# Antibody Fv design against a Ferrovibrio PAS domain-containing protein

The target was a PAS domain-containing protein from Ferrovibrio sp.: MKLEKPILQQLQAYWEDKRGDRPYPGREDIDPLELRFIIGHLILVDIEPTPLRFRYRLFGTAIAQRQGFDMTGKYLDQHPWPDLAEMARQTYCEVMATSKPTLIRRHGLVSDGYVDHQSLILPLGHSQVDMIMAGVAFTPAAERHLS

Starting Fv, numbered sequentially along each chain: VH: EVKLHQSGAELVNPGASVKISCKAPGYTSKHSSTEWVKQRPGHGLEWIGEILPLSGLTNYNEKFKDKATFTADTSSNTAYMQLSSLTSDDSAVYYCAKSSLVYWGQGTTVTVSS VL: DIELTQSPSSMYASLGERVTITCKASQDINDFLNWFQQKPGKSPKTLIYHADKLVDGVPSRFSGSGSGQDYSLIISSLEFEDMGIYYCLQLYDEKVTFGGGTKLELK

Structure prediction before any mutation:
């Protein structure tokens, strides 16, 4: 699977620059002033360890508009769509286990139609992965076919 | 302190185009977008859009999509905004900004003659 | 669009007074809010970014507070050079929007 979306390519380049020789950068290495290019398509997730829970620190406005709800400040286990929540949980757990970037591509129904999207899921942390930084990019080609 | 330098004031005819430059210091983050903002009395401040010079990624306010075009030259740390098909409504002060609108240029006054 | 409503639109204050200017967003903006000052004929000068972070070189009498939809700029003791117009802006959304401004004049 190739990273096709320019904003996700830029997010990956940013993350690589910030981590240097480490497996991943820490939260403090990420500068909010440098993230304007992706802000509406950015997700930040805090990982709480005991019990394991995922809390959305940031849920980009373009993502929220497509899904029809904003998860900012909420936990993944409060997600209104249980099947989507379980897929997200598995993805975050996979990134925690591998400590490596994961690229996902999906066609799916959202609140206002079918869209094609890519998600780049990036680990952050120190000795362990303790935060997820994700970018979500949409292609409205399926939407154009319907209109 | 970060100093952004914009090109000088422009007096232009209706229907013409103008290109405004914004030069950033070499120590400015390569990941920082250049933002463009319009200011007129009675209309407040309006965000025109942004370009990320490193990749050329652009994002335009829909209102300005057919008016403004962004380009960048990474070798000179300079971003550009071209305004086309100028009318009197385009007479304004135009600012560039960087680092999520923390650092601002000195402004470029564009005056479209009547 | 995320709308920002500043209050007051203008005010007079005396030297040494504590001044508070507010900015209310039409939705949560999660601290993605800057405050800047603009003096007549001058370019914007950012004072506060990310709701409460002071830009280097800005006097410590300036501070920012708030969260969610409600944010404030505070000048703890007004100085002569603080005259001008104060604006908030949000950058939580891709489209940046600005408050209407607050004109601050000395008595």
């Amino acid at each position: 699977m190739k990273l096709e979306k320019p904003i996700l390519q830029q997010l990956q380049a940013y993350w690589e620059d910030k981590r240097g020789d480490r497996p991943y950068p820490g939260r403090e290495d990420i500068d909010p002033l440098e993230l304007r290019f992706i802000i509406g398509h950015l997700i930040l997730v805090d990982i709480e360890p005991t019990p394991l829970r995922f809390r959305y620190r940031l849920f980009g406005t373009a993502i929220a508009q497509r899904q029809g709800f904003d998860m900012t400040g909420k936990y993944l286990d409060q997600h209104p769509w249980p099947d989507l929540a379980e897929m997200a949980r598995q993805t975050y757990c996979e990134v925690m286990a591998t400590s490596k970037p994961t690229l996902i591509r999906r066609h799916g129904l959202v609140s206002d139609g079918y869209v094609d999207h890519q998600s780049l899921i990036l680990p952050l942390g120190h000795s362990q992965v303790d935060m997820i930084m994700a970018g979500v990019a949409f292609t409205p080609a399926a939407e154009r076919h319907l209109s | 302190e970060v100093k952004l330098h914009q090109s000088g004031a422009e007096l232009v005819n209706p229907g013409a185009s103008v290109k405004i430059s914004c030069k950033a210091p070499g120590y400015t983050s390569k990941h920082s977008s250049t933002e463009w903002v319009k200011q007129r009395p009675g209309h407040g401040l309006e965000w025109i859009g942004e370009i990320l010079p490193l990749s050329g990624l652009t994002n335009y306010n829909e209102k300005f999509k057919d008016k403004a075009t962004f380009t960048a030259d990474t070798s000179s740390n300079t971003a550009y905004m071209q305004l086309s098909s100028l009318t009197s409504d385009d007479s304004a002060v135009y600012y560039c900004a960087k680092s999520s609108l923390v650092y601002w240029g000195q402004g470029t006054t564009v005056t479209v003659s009547s | 669009d995320i709308e920002l409503t500043q209050s007051p639109s203008s005010m007079y204050a005396s030297l040494g007074e504590r001044v508070t200017i507010t900015c209310k967003a039409s939705q949560d903006i999660n601290d993605f809010l800057n405050w800047f000052q603009q003096k007549p004929g001058k370019s914007p000068k950012t004072l506060i970014y990310h709701a409460d972070k002071l830009v280097d070189g800005v006097p410590s009498r300036f501070s920012g507070s708030g969260s969610g939809q409600d944010y404030s700029l505070i000048i703890s003791s007004l100085e002569f050079e603080d005259m001008g117009i104060y604006y908030c802006l949000q950058l939580y959304d891709e489209k940046v929007t600005f408050g209407g401004g607050t004109k601050l004049e000395l008595k």

All structures and changes in binding were computed, and none was checked by experiment.

## 1. Heavy 52, light 93 and 96

The first step changed heavy L to R at position 52 (CDR-H2) and, in light CDR-L3, D to Q at 93 and V to Y at 96. L52 had packed against target Q10 and F37, D93 had hydrogen-bonded to target R36 and T61, and V96 had grazed R36.

The predicted effect was strongly negative. No reliable pose emerged, leaving the cause unclear.

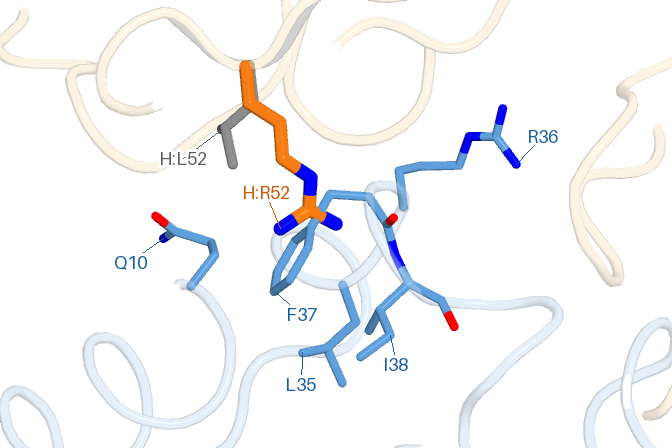
Heavy L to R at 52, overlaid on the earlier pose near target Q10 and F37 (old side chain gray, new orange, target blue). Each close-up shows one of several predicted models, with close polar atoms joined by dashes; some don't hold up in repeat predictions, and the text doesn't count them.

## 2. Heavy 52, 55 and 100

The heavy mutations were L to Y at position 52, S to N at 55 and S to G at 100 (CDR-H3). L52 had contacted target Q10 and F37, S55 had brushed Q10, and S100 had rested on target L33 and R36, hydrogen-bonding to the L33 backbone.

The variant was a much poorer predicted binder. Y52 and N55 gained hydrogen bonds to the target, but G100 barely reached it. Lost packing there may have outweighed the gains.

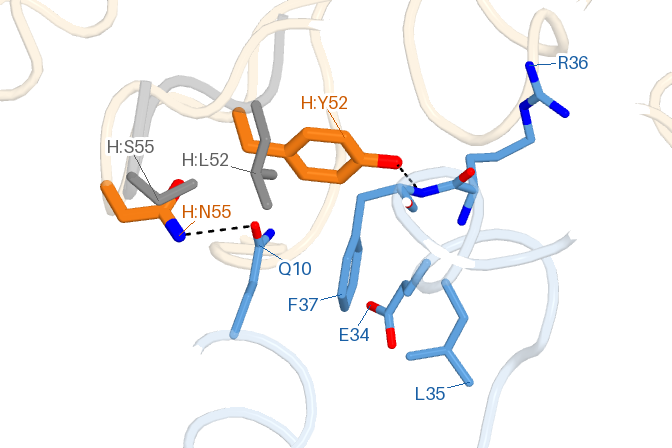
Heavy L to Y at 52 and S to N at 55, with target Q10, R36 and F37.

## 3. Heavy 31, 33 and 54

This step changed heavy H to Y at position 31 and S to L at 33 (both CDR-H1), and L to P at 54. H31 had packed against target Y14 and E34 and hydrogen-bonded to D17. S33 had skimmed target R36 and F37, and L54 target Q10.

The modelled interaction got stronger, and this became the baseline. Y31 added packing against target Q10 and D17 and a hydrogen bond to the A13 backbone. Heavy L33 packed against target R36 and F37, while P54 made no lasting contact. The larger CDR-H1 side chains probably filled the interface better.

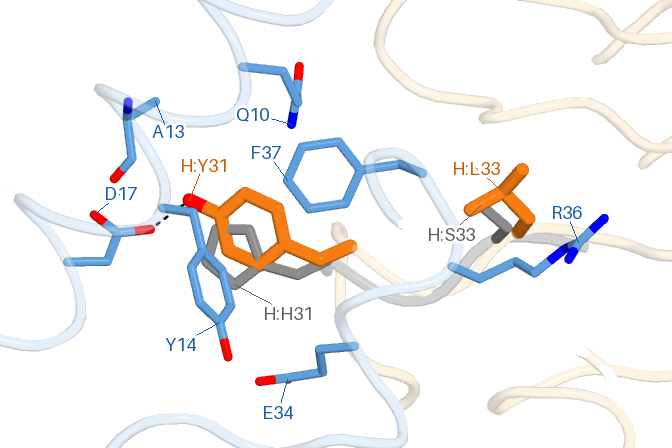
Heavy H to Y at 31 and S to L at 33, with target A13, Y14, D17, R36 and F37.

## 4. Heavy 31, light 28 and 49

Heavy Y to H at position 31 accompanied light D to N at 28 and Y to L at framework position 49. Y31 had spanned target Q10, A13, Y14, D17 and E34. D28 had grazed target T72, and Y49 had covered target L33.

The combination was computed to be unfavorable and was dropped. H31 lost target Q10 and A13, L49 lost steady contact, and N28 changed little. Both tyrosines probably supplied useful reach.

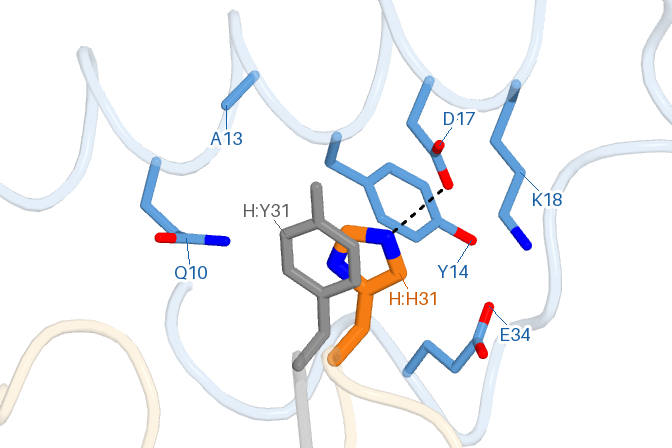
Heavy Y to H at 31, with target Q10, A13, Y14 and D17.

## 5. Heavy 52 and 100, light 94

The mutations were heavy L to Y at position 52 and S to Q at 100, and light E to W at 94. L52 had touched target Q10, S100 had engaged target L33, and the E94 backbone had hydrogen-bonded to target R36.

The modelled interaction got far weaker, with no dependable pose. Every replacement was larger, so crowding was possible.

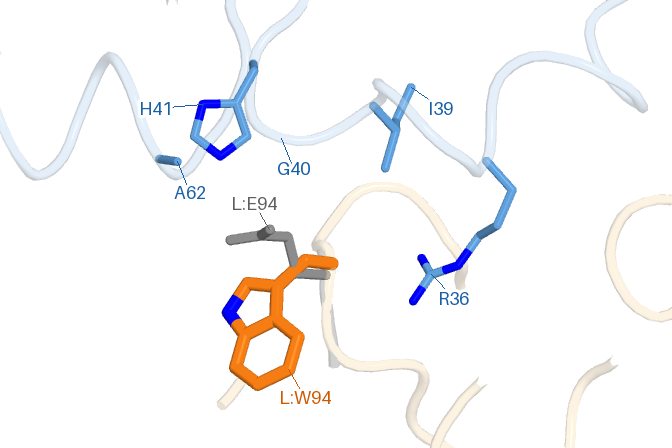
Light E to W at 94, overlaid on the earlier pose near target R36, G40 and H41.

## 6. Light 92, 94 and 95

Light CDR-L3 received Y to W at position 92, E to Q at 94 and K to Y at 95. Y92 had packed against target I39, L58 and T61 and hydrogen-bonded to the F59 backbone. E94 had bonded to target R36, which K95 only brushed.

The predicted effect was sharply negative. W92 lost target I39 and the F59 bond, while contacts at 94 and 95 persisted. Tryptophan probably could not reproduce tyrosine's fit and hydroxyl placement.

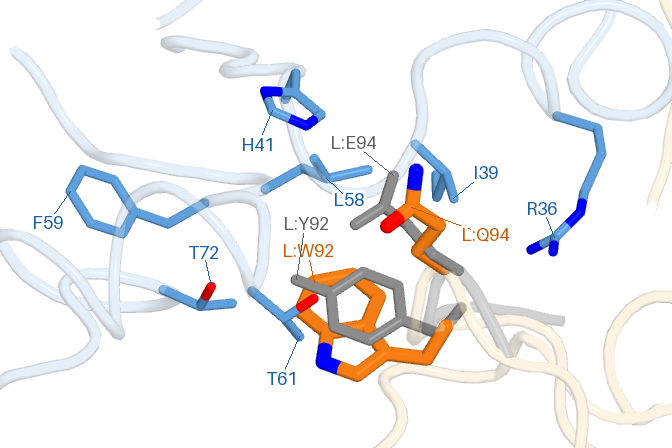
Light Y to W at 92 and E to Q at 94, with target R36, I39, L58 and F59.

## 7. Heavy 31, 52 and 102

This step changed heavy Y to F at position 31, L to Y at 52 and V to G at 102. Y31 had hydrogen-bonded to target A13 and D17, L52 had touched target Q10, and V102 had skimmed target L33.

The result was a poorer predicted binder. F31 lost its hydrogen bonds, suggesting that the hydroxyl mattered. Y52 still touched target Q10, G102 lost contact, and the salt bridge between heavy E35 and target R36 disappeared.

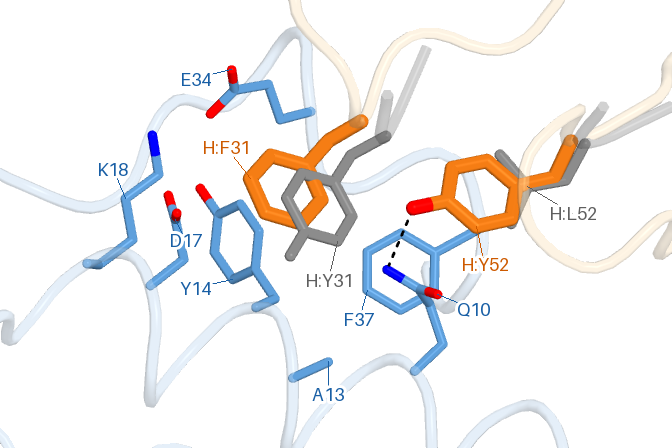
Heavy Y to F at 31 and L to Y at 52, with target Q10, A13 and D17.

## 8. Heavy 31, light 32 and 96

Heavy Y to F at position 31 was combined with light F to L at 32 (CDR-L1) and V to L at 96. Y31 had bonded to target A13 and D17, F32 had packed against target I39 and L58, and V96 had grazed target R36.

These mutations were computed to be highly unfavorable. F31 again made no hydrogen bonds, and light L32 exchanged target L58 for L33. New packing between L96 and target R36 apparently could not compensate.

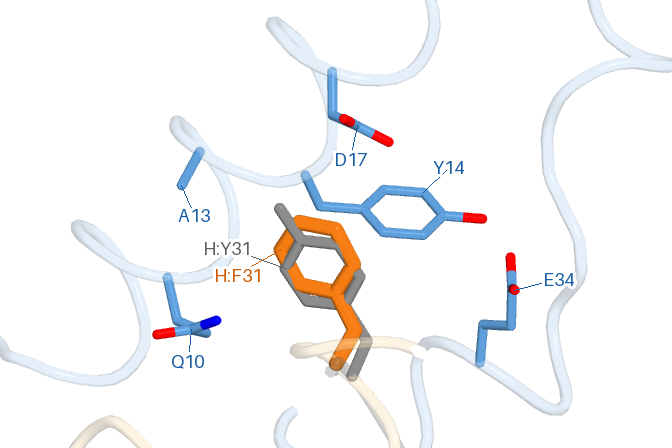
Heavy Y to F at 31, with target A13, Y14 and D17.

## 9. Heavy 100, light 32 and 96

The mutations were heavy S to V at position 100, and light F to E at 32 and V to G at 96. S100 had engaged target L33, F32 had covered target I39 and L58, and V96 had brushed target R36.

The modelled interaction got much weaker, and no pose could be trusted. Placing a charge against a hydrophobic patch may have contributed.

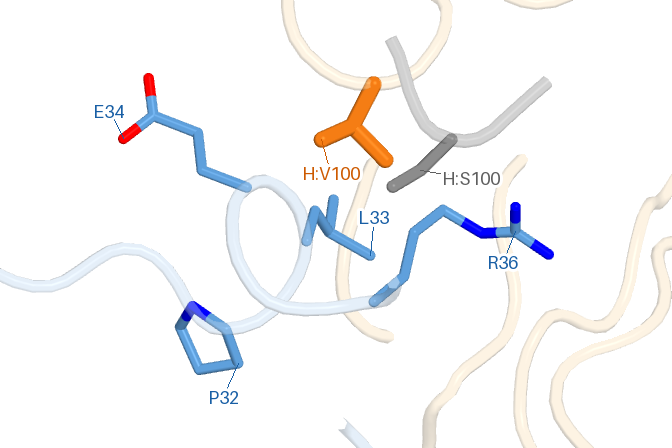
Heavy S to V at 100, with target L33 and R36.

## 10. Heavy 31 and 57, light 91

This step changed heavy Y to I at position 31 and L to I at 57, and light L to Q at 91. Y31 had lain along the target helix from Q10 to D17, L57 had touched target P6, and the L91 backbone had bonded to target R36.

The predicted effect was strongly negative. Q91 kept that bond, but I57 only skimmed the target and I31 retained just nonpolar packing, against target Y14 and F37. Isoleucine probably lacked the reach and polarity needed at 31.

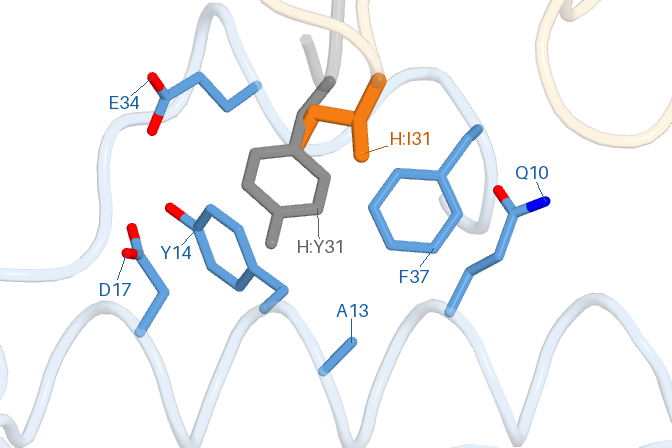
Heavy Y to I at 31, with target Y14, D17 and F37.

## 11. Heavy 33, light 30 and 92

Heavy L to G at position 33 accompanied light N to L at 30 and Y to M at 92. Heavy L33 had packed against target R36 and F37. N30 and Y92 had hydrogen-bonded to the target backbone at R57 and F59, respectively.

The variant was a poorer predicted binder. G33 lost contact, L30 packed against target L58 and T72, and M92 kept only target T61. The nonpolar replacements probably left the target's strand backbone less well satisfied.

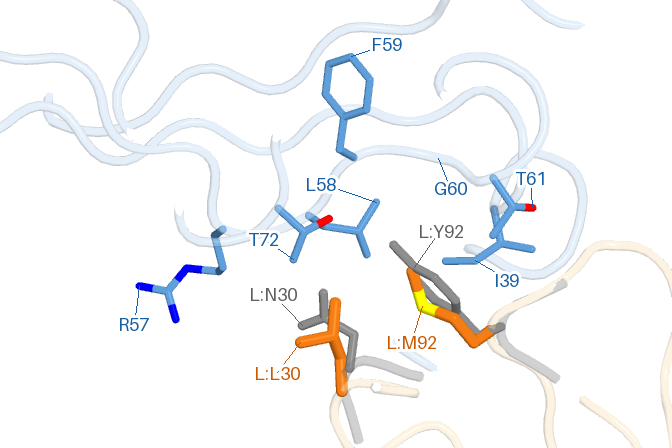
Light Y to M at 92 and N to L at 30, with target R57, L58, F59 and T61.

## 12. Heavy 33, light 49 and 93

The mutations were heavy L to F at position 33, and light Y to G at 49 and D to F at 93. Heavy L33 had contacted target R36 and F37, Y49 had covered target L33, and D93 had bonded to target R36 and T61.

The set was computed to be very unfavorable. F33 kept the same partners, but G49 barely reached the target and F93 lost the T61 hydrogen bond. Either loss could have contributed.

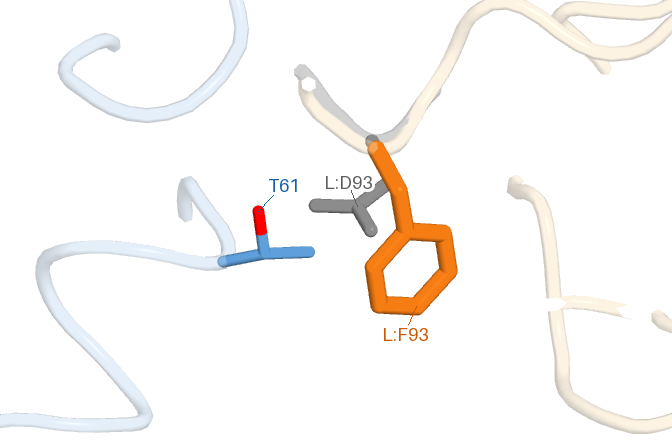
Light D to F at 93, with target T61.

## 13. Heavy 52 and 99, light 91

This step changed heavy L to N at position 52 and S to G at 99, and light L to A at 91. L52 had packed against target Q10, S99 had grazed target L33, and the L91 backbone had bonded to target R36.

The predicted effect was positive, and the variant became the baseline. N52 hydrogen-bonded to target Q10, while contacts at 99 and 91 were unchanged. Heavy Y31 gained target F37 and a bond to the Y14 backbone, although heavy S100 lost its hydrogen bond. A compact amide probably suited the glutamine, and smaller side chains may have let the loops settle.

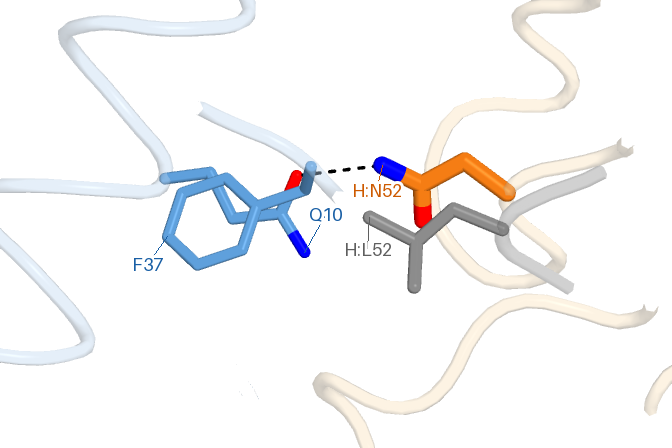
Heavy L to N at 52, with target Q10 and F37.

## 14. Heavy 31 and 33, light 92

Heavy Y to I at position 31 and L to Y at 33 accompanied light Y to I at 92. Y31 had bonded to target A13, Y14 and D17, heavy L33 had contacted target R36 and F37, and Y92 had engaged target I39, L58, F59 and T61.

The variant was a far poorer predicted binder, without a credible pose. Removing both hydrogen-bonding tyrosines was a plausible cause.

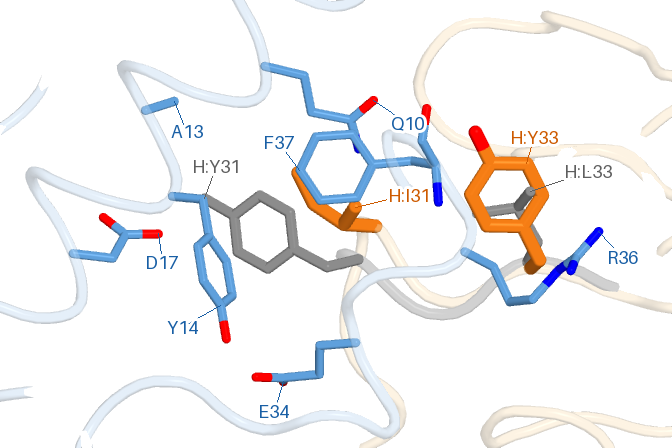
Heavy Y to I at 31 and L to Y at 33, overlaid on the earlier pose near target Y14, D17, R36 and F37.

## 15. Heavy 31, light 91 and 93

The mutations were heavy Y to L at position 31, and light A to G at 91 and D to T at 93. Y31 had gripped the target helix, the A91 and D93 backbones had bonded to target R36, and D93 also to target T61.

The modelled interaction got far weaker. The R36 bonds survived, but T93 lost target T61, and L31 only brushed target L33 and E34. Losing the helix contacts probably contributed.

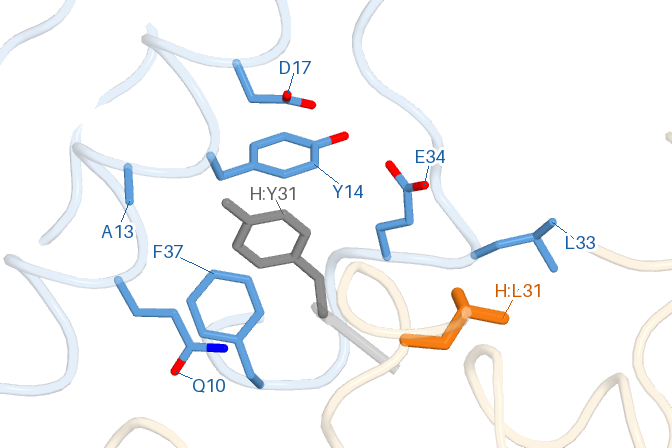
Heavy Y to L at 31, with target Y14, D17, L33 and E34.

## Final design and target preferences

The step 13 baseline was the best design and a far better predicted binder than the start. It carried heavy Y31, L33, N52, P54 and G99, and light A91.

Final sequence: VH: EVKLHQSGAELVNPGASVKISCKAPGYTSKYSLTEWVKQRPGHGLEWIGEINPPSGLTNYNEKFKDKATFTADTSSNTAYMQLSSLTSDDSAVYYCAKGSLVYWGQGTTVTVSS VL: DIELTQSPSSMYASLGERVTITCKASQDINDFLNWFQQKPGKSPKTLIYHADKLVDGVPSRFSGSGSGQDYSLIISSLEFEDMGIYYCLQAYDEKVTFGGGTKLELK

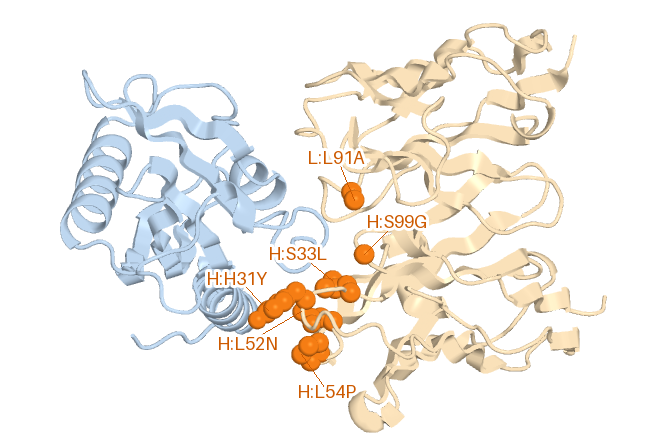
The final complex, with the target pale blue, the binder pale orange and side chains differing from the start as orange spheres.

Because mutations came in groups, individual preferences remain inferences. At the target helix, the predictions favored a hydroxyl-bearing ring at heavy 31, a small amide at heavy 52 facing Q10, and a positive heavy K30 opposite D17. Around target R36, they favored acidic heavy E35 and E50, medium-sized aliphatic heavy L33, and backbone hydrogen bonds from light 91, 93 and 94.

On the target's nonpolar surfaces, they favored aromatic light F32 and Y92 over I39 and L58, and light Y49 with small heavy S100 against L33. Polar groups on light N30, Y92 and D93 suited the target's R57 and F59 backbone and T61.

The predictions disfavored combinations that replaced heavy Y31 or light Y92, put R or Y at heavy 52, removed the ring at light 32 or 49, or traded these polar contacts for packing alone.